# Swaps at an antibody interface with CopZ

The starting design was an antibody Fv modelled against the strands and neighbouring loops of the copper chaperone CopZ from Flavobacteriales.

Target sequence: MKKLVLVVLIAFFGLTANAQEKKSKNKKVEIEVSGVCSMCEKRIEKAAYSVKGVKSAEWHADHQDLHLIIDETKCSILDVEKAIAKAGHDTQDVKATDEEYAKIHGCCKYRTQESH

Starting design: VH: EVQLVESGGGLVQPGGSLRLSCAASGFTFSSYKMNWVRQAPGKGLEWVGQIRILPDNPTTHYAESVKGRFTISRDDSKNSLYLQMNSLKTEDTAVYYCARFDRRVEPYKDYWGQGTTVTVSS VL: DIVMTQTPLSLSVTPGQPASISCKSSQSLVFYKNTNYLNWVLQKPGQSPQRLIYEASKRDSGVPDRFSGSGSGTDFTLKISRVEAEDVGVYYCMQDKGNYTFGQGTKLEIK

Predicted structure:
């Protein structure tokens, strides 16, 4: 009785837990992306928009947040993070290489904190 | 299961210092912004501050009431969040919660600890 | 900081009757793509807070549909269509557009 009830509950819960979440064509996403200035904003947003499936990208310097709307059938969050890191900006899950970081404009050198 | 456990509360005199800790488990701590929220006796909730997650230099943000006196830090290798409180005032008497407020990807989930009590009194 | 103002601060309701709580912000909570960065949080007696509503009108998982949120910009409302004994506690609006701030709280009691 207890084993049967447990198996039924697990199977029922497993069926509902195994139901694939439907991919959204308009998934709202918020991630952290390093940067310090308006040139950073333009570079970050350009890199995000280079990924097929990104419908909206807005980066805000005061909290270093990138707000996205993505088509999950065309791209993943990680795809966007990789493109941004390739443009020289660290994301929460993907760091820019030292070579990629070295190429960004001096006022955007976010790893060393803004000097005066 | 996500768990947040605060510790380090106690009795302290005005002008004193105290360090609170929050032990996190059940999630990848380094991937989440972390918050401190406090509740004075008989009063409402007040956000104290937040620490971010960017790899080399996580930024911190503070409520005006604590700016310059409180410092939030984290040690991702220990899954721990800290609140250093200096120049304490009687108005800082409260239960202090650590919290994970998530807006990363829907569906969002918020988690709160049980709280730790700080009493600032002569 | 964005100031959040709740009314009323205390509410006594007969079981089965509706309840309504107002929240006003000192600046618009509309941010990215017309999203209202406004949450409703309930703290039941002796418990940690729990979120009920996010983005002004979306219910968290497991929240009964008698709870509904509405409003936009600077004016928001939480409604409970039929108050039950388990609904007692303190209700807070909270903004998460920039940093975080809470309203003063509304204590809901059964009379």
């Amino acid at each position: 009785m207890k084993k049967l009830v447990l198996v039924v509950l697990i199977a029922f819960f497993g069926l509902t837990a195994n139901a694939q979440e439907k991919k959204s064509k308009n998934k709202k996403v918020e991630i952290e992306v390093s940067g310090v200035c308006s040139m950073c904003e333009k570079r970050i947003e350009k890199a995000a928009y280079s990924v097929k499936g990104v419908k909206s990208a807005e980066w805000h310097a005061d909290h270093q947040d990138l707000h996205l709307i993505i088509d999950e059938t065309k791209c993943s969050i990680l795809d966007v993070e990789k493109a941004i890191a390739k443009a020289g900006h660290d994301t929460q899950d993907v760091k820019a290489t030292d070579e990629e970081y070295a190429k960004i404009h001096g006022c955007c050198k976010y790893r060393t904190q803004e000097s005066h | 299961e996500v768990q947040l456990v605060e510790s380090g509360g106690g009795l302290v005199q005005p002008g004193g210092s105290l360090r609170l800790s929050c032990a996190a488990s059940g999630f990848t701590f380094s991937s989440y912004k972390m918050n401190w929220v406090r509740q004075a006796p008989g009063k409402g909730l007040e956000w104290v501050g937040q620490i971010r997650i960017l790899p080399d230099n996580p930024t911190t943000h503070y409520a005006e009431s604590v700016k310059g006196r409180f410092t939030i830090s984290r040690d991702d290798s220990k899954n721990s969040l800290y609140l250093q409180m200096n120049s304490l005032k009687t108005e800082d008497t409260a239960v202090y919660y650590c919290a994970r407020f998530d807006r990363r990807v829907e569906p969002y989930k918020d988690y709160w600890g049980q709280g730790t009590t700080v009493t600032v009194s002569s | 900081d964005i100031v959040m103002t709740q009314t009323p601060l205390s509410l006594s309701v007969t079981p089965g009757q509706p309840a309504s709580i107002s929240c006003k912000s000192s600046q618009s909570l509309v941010f990215y793509k017309n999203t209202n960065y406004l949450n409703w949080v309930l703290q039941k007696p002796g418990q940690s807070p729990q979120r009920l509503i996010y983005e002004a009108s979306k219910r968290d998982s497991g929240v009964p549909d008698r709870f509904s949120g509405s409003g936009s910009g600077t004016d928001f409302t939480l409604k409970i269509s039929r108050v039950e004994a388990e609904d007692v506690g303190v209700y807070y609006c909270m903004q998460d557009k920039g940093n975080y701030t809470f309203g003063q709280g509304t204590k809901l009691e059964i009379k």

All structures, and all verdicts on binding, were computed rather than measured. Numbering is sequential along each chain.

Heavy-chain Lys33, Arg52 and Arg104 formed salt bridges with an acidic patch comprising target Glu30, Glu32, Asp65 and Asp93, with heavy-chain Leu54 nestled alongside. Light-chain Phe31, Tyr32 and Tyr37 gathered around target His67. Each trial was compared with the working design, meaning the best one so far.

## Trial 1: heavy-chain Lys33Thr and Arg52His

The predicted effect of Lys33Thr with Arg52His on binding was negative. Lys33 had paired with target Glu30 and Asp65, and Arg52 with target Glu32 and Asp65. The variant could not be placed reliably. Losing positive charge beside these acids may have hurt, but neither swap was tested alone.

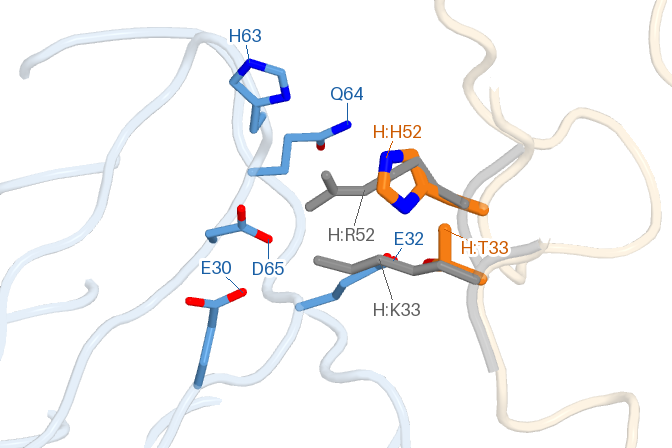
Heavy-chain Lys33Thr and Arg52His overlaid on the earlier pose near target Glu30, Glu32 and Asp65, with old side chains gray, new ones orange and target residues blue. Throughout, dashed lines are the polar contacts of just the one model drawn; only those that persist from model to model count as bonds in the text.

## Trial 2: light-chain Thr35Val

Bearing Thr35Val, the antibody was predicted to bind less strongly. The threonine had only grazed target Lys28, and the variant's position was uncertain. Valine is similar in size but lacks the hydroxyl, suggesting that polarity mattered beside that lysine.

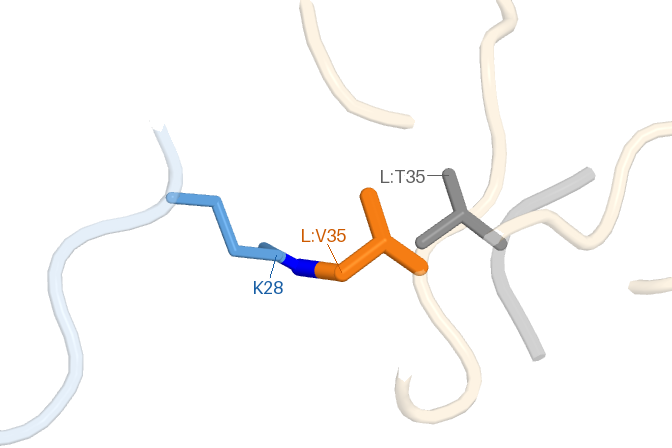
Light-chain Thr35Val beside target Lys28.

## Trial 3: heavy-chain Glu106Tyr

For Glu106Tyr, the computed binding outlook was negative. The glutamate had lain just within reach of target Lys27. No dependable pose emerged, so lost charge attraction was only a possible explanation.

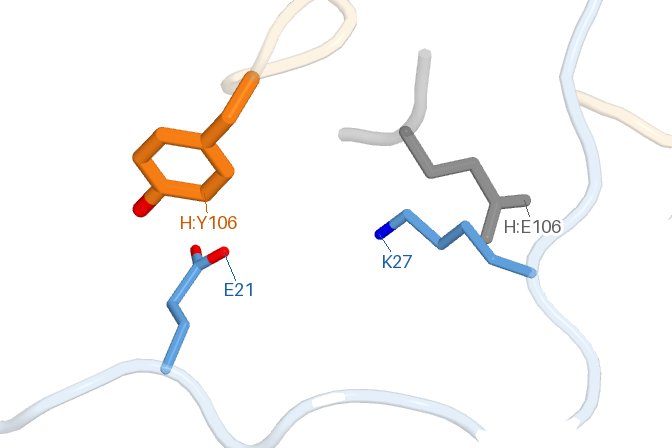
Heavy-chain Glu106Tyr overlaid on the earlier pose near target Glu21 and Lys27.

## Trial 4: heavy-chain Lys33Asn and Arg103Tyr

The modelled effect of Lys33Asn with Arg103Tyr was strongly negative. Lys33 had bridged to target Glu30 and Asp65, while Arg103 had brushed the same glutamate. The new contacts were unresolved, but again two positive charges had been removed near the acidic patch.

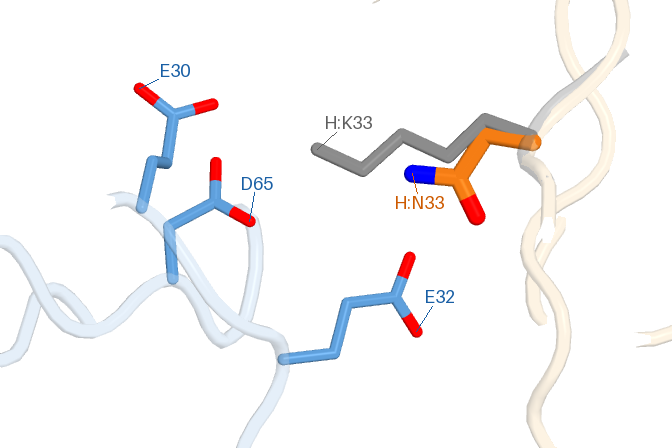
Heavy-chain Lys33Asn overlaid on the earlier pose near target Glu30, Glu32 and Asp65.

## Trial 5: light-chain Phe31His

With Phe31His, the antibody was expected to bind more weakly. Phenylalanine had rested against target His60 and His67. A smaller, more polar ring may have covered them less well, though there was no trustworthy pose to check.

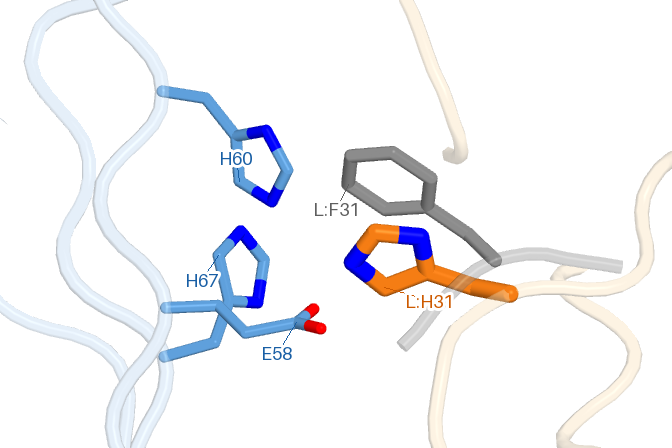
Light-chain Phe31His overlaid on the earlier pose near target His60 and His67.

## Trial 6: heavy-chain Pro55Asn and Arg104Asn

The predicted outlook for Pro55Asn with Arg104Asn was far worse. Pro55 had skimmed target Asp90, Thr91 and Lys95. Arg104 had made a salt bridge to target Asp93 and a backbone hydrogen bond to target Glu30. Lost charge or a looser loop could have contributed, but the variant had no clear placement. The start remained the working design.

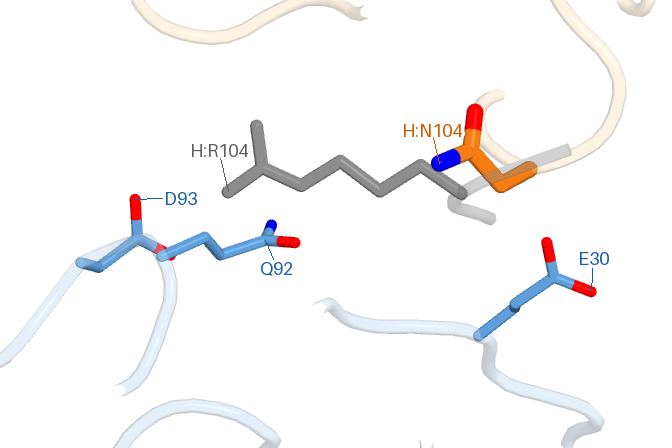
Heavy-chain Arg104Asn overlaid on the earlier pose near target Glu30, Gln92 and Asp93.

## Trial 7: light-chain Tyr32Phe

Tyr32Phe had a positive predicted effect on binding. The ring gave up hydrogen bonds to target Ser56 and the backbone of target His67 and Ile69. It kept its packing against target Glu58, His67, Leu68 and Ile69, and added packing on target Lys28 and Ser56. Perhaps those bonds had not repaid the cost of burying a hydroxyl. The swap was kept.

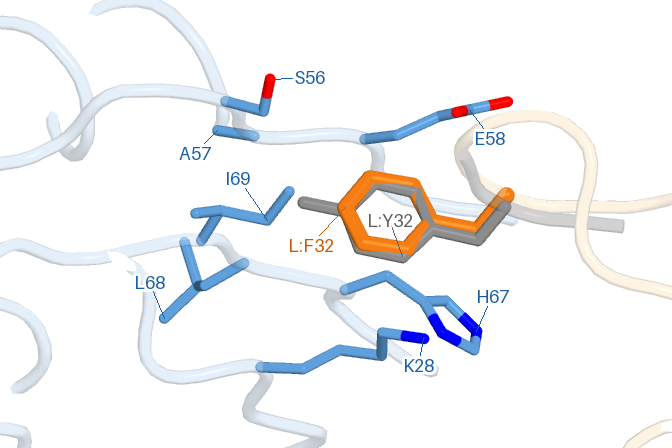
Light-chain Tyr32Phe among target Lys28, Ser56, Glu58, His67 and Ile69.

## Trial 8: heavy-chain Asp56Tyr

Carrying Asp56Tyr, the antibody was predicted to bind more strongly. A salt bridge to target Lys95 gave way to packing against target Asp90 and Arg111. A broad ring can lie well against arginine, which may explain the gain. Tyrosine joined the working design.

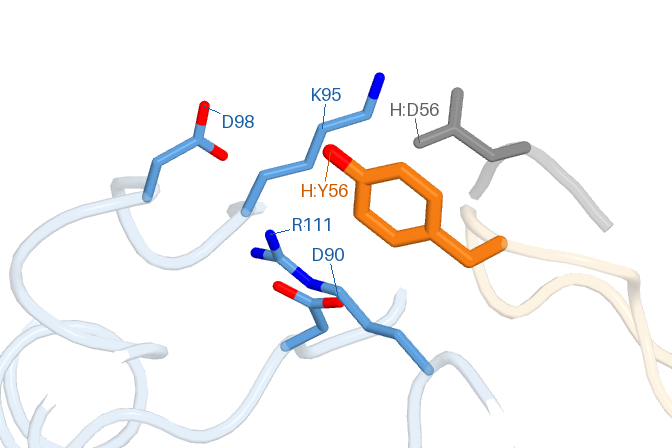
Heavy-chain Asp56Tyr near target Asp90, Lys95 and Arg111.

## Trial 9: heavy-chain Leu54Ile and light-chain Tyr37Phe

For Leu54Ile with Tyr37Phe, the computed outlook was strongly negative. Isoleucine lost leucine's packing on target Val33, Ser34 and Gln64, while phenylalanine lost tyrosine's hydrogen bond to target His67. The antibody also shifted, breaking the salt bridge from heavy-chain Arg52 to target Asp65. Altered branching may have spoiled the fit, but the swaps' contributions could not be separated.

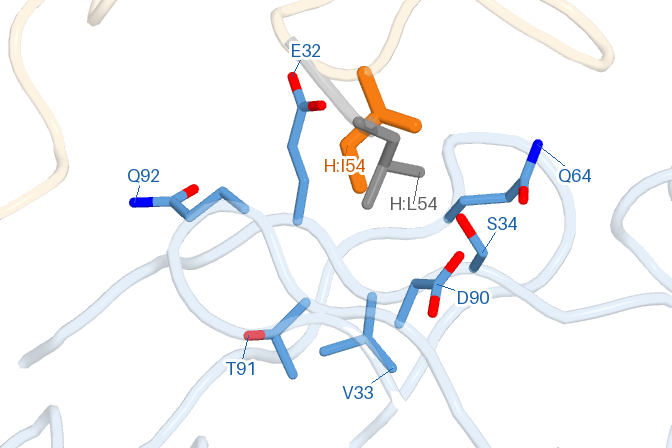
Heavy-chain Leu54Ile near target Glu32, Val33, Ser34, Gln64 and Thr91.

## Trial 10: heavy-chain Arg52Gly and Ile53Ser

The modelled effect of Arg52Gly with Ile53Ser was positive. Glycine surrendered arginine's contacts with target His63 and Asp65. Serine kept the backbone hydrogen bond to target Glu32 and added one from its side chain. Heavy-chain Ser31 gained a hydrogen bond to target Asp93, as did heavy-chain Asn57 to target Gln64 and Arg111. Smaller residues may have let the loop settle better, and both were carried forward.

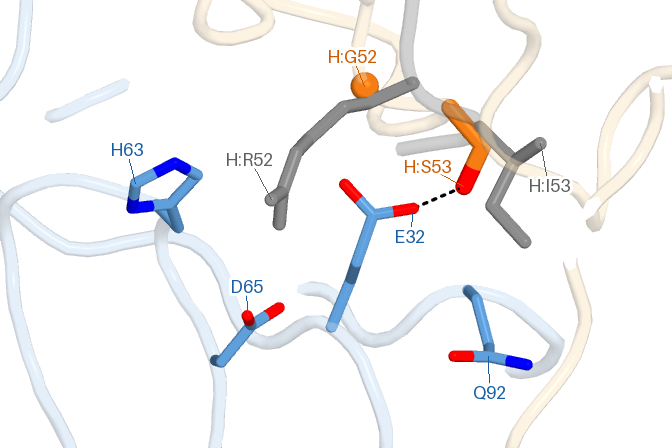
Heavy-chain Arg52Gly and Ile53Ser near target Glu32, His63, Asp65 and Gln92.

## Trial 11: heavy-chain Tyr56Gln

With Tyr56Gln, predicted binding weakened. Glutamine still lay against target Arg111, but heavy-chain Asn57 lost contacts with target Gln64, Gln113 and Glu114. The ring may have helped position its neighbour, and it stayed.

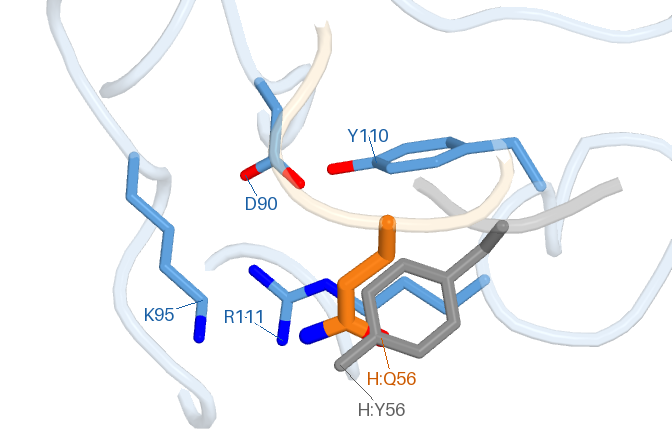
Heavy-chain Tyr56Gln near target Asp90, Tyr110 and Arg111.

## Trial 12: heavy-chain Gly52Ser and Arg104Gly

The computed outlook for Gly52Ser with Arg104Gly was about neutral. Position 52 still hardly reached target Glu32. Position 104 exchanged packing on target Gln92 and a salt bridge to target Asp93 for a backbone hydrogen bond to target Glu30. That bridge was apparently dispensable or compensated for. Neither swap was kept.

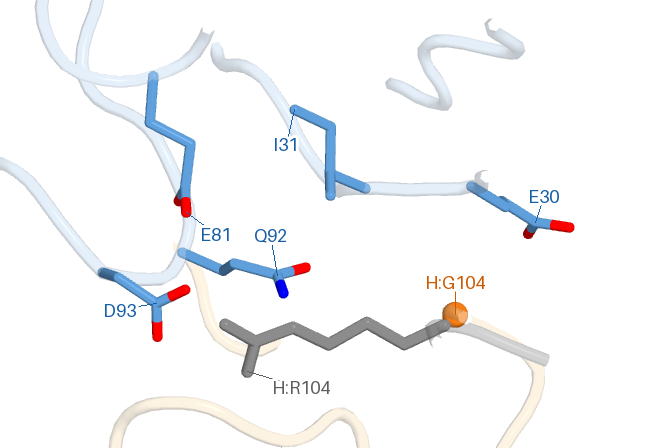
Heavy-chain Arg104Gly near target Glu30, Gln92 and Asp93.

## Trial 13: heavy-chain Ser53Arg and Glu106Arg

Ser53Arg with Glu106Arg had a negative predicted effect. Arg53 gained a salt bridge to target Asp93 and contacts with target Gln92, but lost serine's side-chain bond to target Glu32. Arg106 put a positive charge beside target Lys27, where glutamate had by now formed a salt bridge. Either cost could have outweighed the gains.

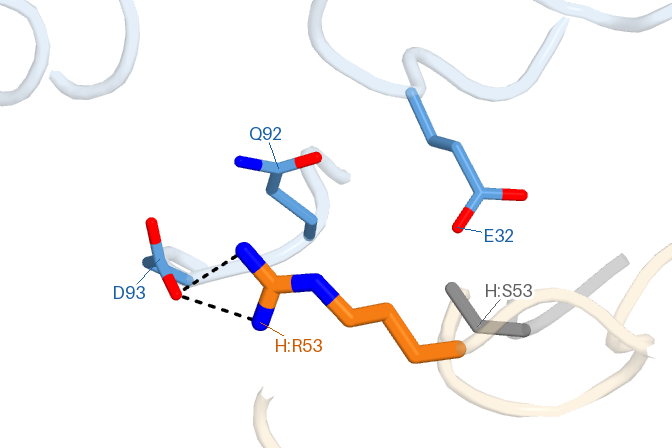
Heavy-chain Ser53Arg near target Glu32, Gln92 and Asp93.

## Trial 14: heavy-chain Val105Leu and light-chain Lys33Ala

Bearing Val105Leu and Lys33Ala, the antibody was expected to bind more strongly. Leucine kept valine's contact with target Ile77 and also reached target Lys27. Alanine largely withdrew from target Ile69, and light-chain Tyr37 lost its hydrogen bond to target His67. Extra packing, or less positive charge near target Lys28, may have helped. Both swaps were kept.

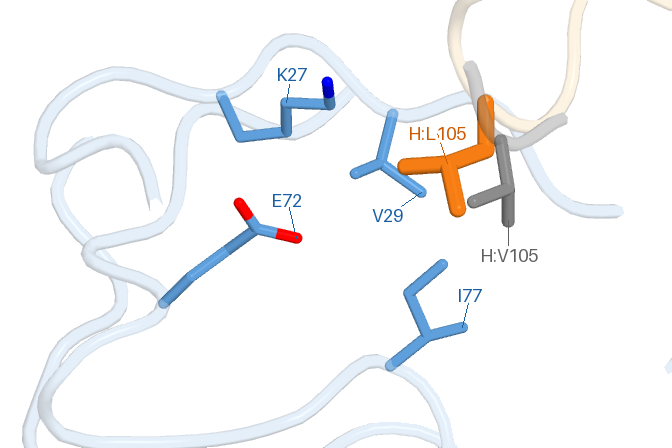
Heavy-chain Val105Leu near target Lys27, Val29 and Ile77.

## Trial 15: heavy-chain Gly52Asp

For Gly52Asp, the predicted outlook was negative. Aspartate gained a hydrogen bond to target Gln64 but brought negative charge close to target Glu32, which glycine had merely grazed. Heavy-chain Asn57 also lost contacts. Repulsion plausibly unsettled the loop, and glycine stayed.

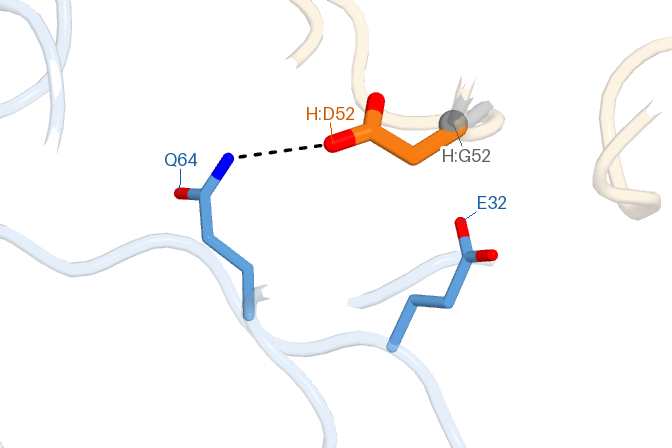
Heavy-chain Gly52Asp near target Glu32 and Gln64.

## Trial 16: light-chain Thr35Tyr

The computed effect of Thr35Tyr was strongly negative. Threonine's hydrogen bond to target Lys28, present in the working design, gave way to packing. Heavy-chain Ser31 also lost its bonds to target Gln92 and Asp93. Together with the valine result, this suggested a need for both small size and a hydroxyl.

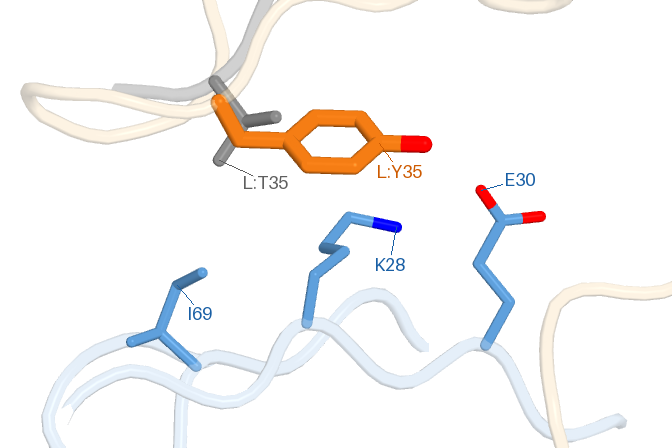
Light-chain Thr35Tyr near target Lys28, Glu30 and Ile69, with the old antibody overlaid on the new pose.

## What CopZ wants from a binder

The best design combined heavy-chain Arg52Gly, Ile53Ser, Asp56Tyr and Val105Leu with light-chain Tyr32Phe and Lys33Ala. Its predicted binding ranked far above the start's, and its interface was confidently modelled.

Final design: VH: EVQLVESGGGLVQPGGSLRLSCAASGFTFSSYKMNWVRQAPGKGLEWVGQIGSLPYNPTTHYAESVKGRFTISRDDSKNSLYLQMNSLKTEDTAVYYCARFDRRLEPYKDYWGQGTTVTVSS VL: DIVMTQTPLSLSVTPGQPASISCKSSQSLVFFANTNYLNWVLQKPGQSPQRLIYEASKRDSGVPDRFSGSGSGTDFTLKISRVEAEDVGVYYCMQDKGNYTFGQGTKLEIK

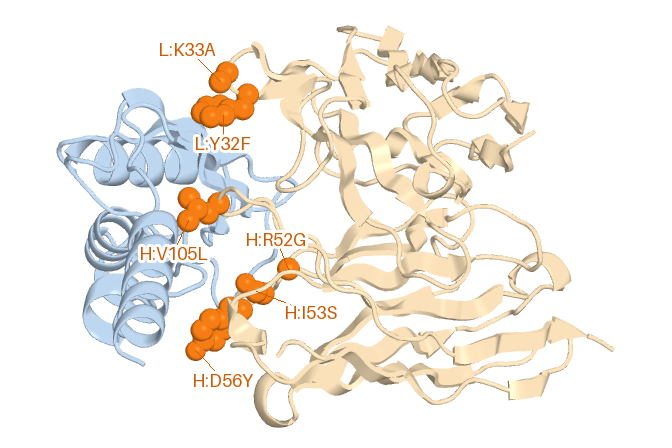
The whole final complex, with the target pale blue, the antibody pale orange and side chains that differ from the start as orange spheres.

On the heavy chain, the predictions favored Lys33 and Arg103 facing target acids, Leu54 against the stretch from target Glu32 to Ser34, and an aromatic at 56 against target Arg111. They also favored small, uncharged residues at 52 and 53, with leucine at 105 and glutamate at 106 near target Lys27. The preferences at 33, 53, 54, 103 and 105 rested on paired swaps and were less certain.

On the light chain, they favored phenylalanines at 31 and 32 around target His67, and threonine at 35 beside target Lys28.

The changes to avoid, by these predictions, were putting like charges together, stripping several positive charges from beside the acidic patch, and making light-chain position 35 bulky or nonpolar.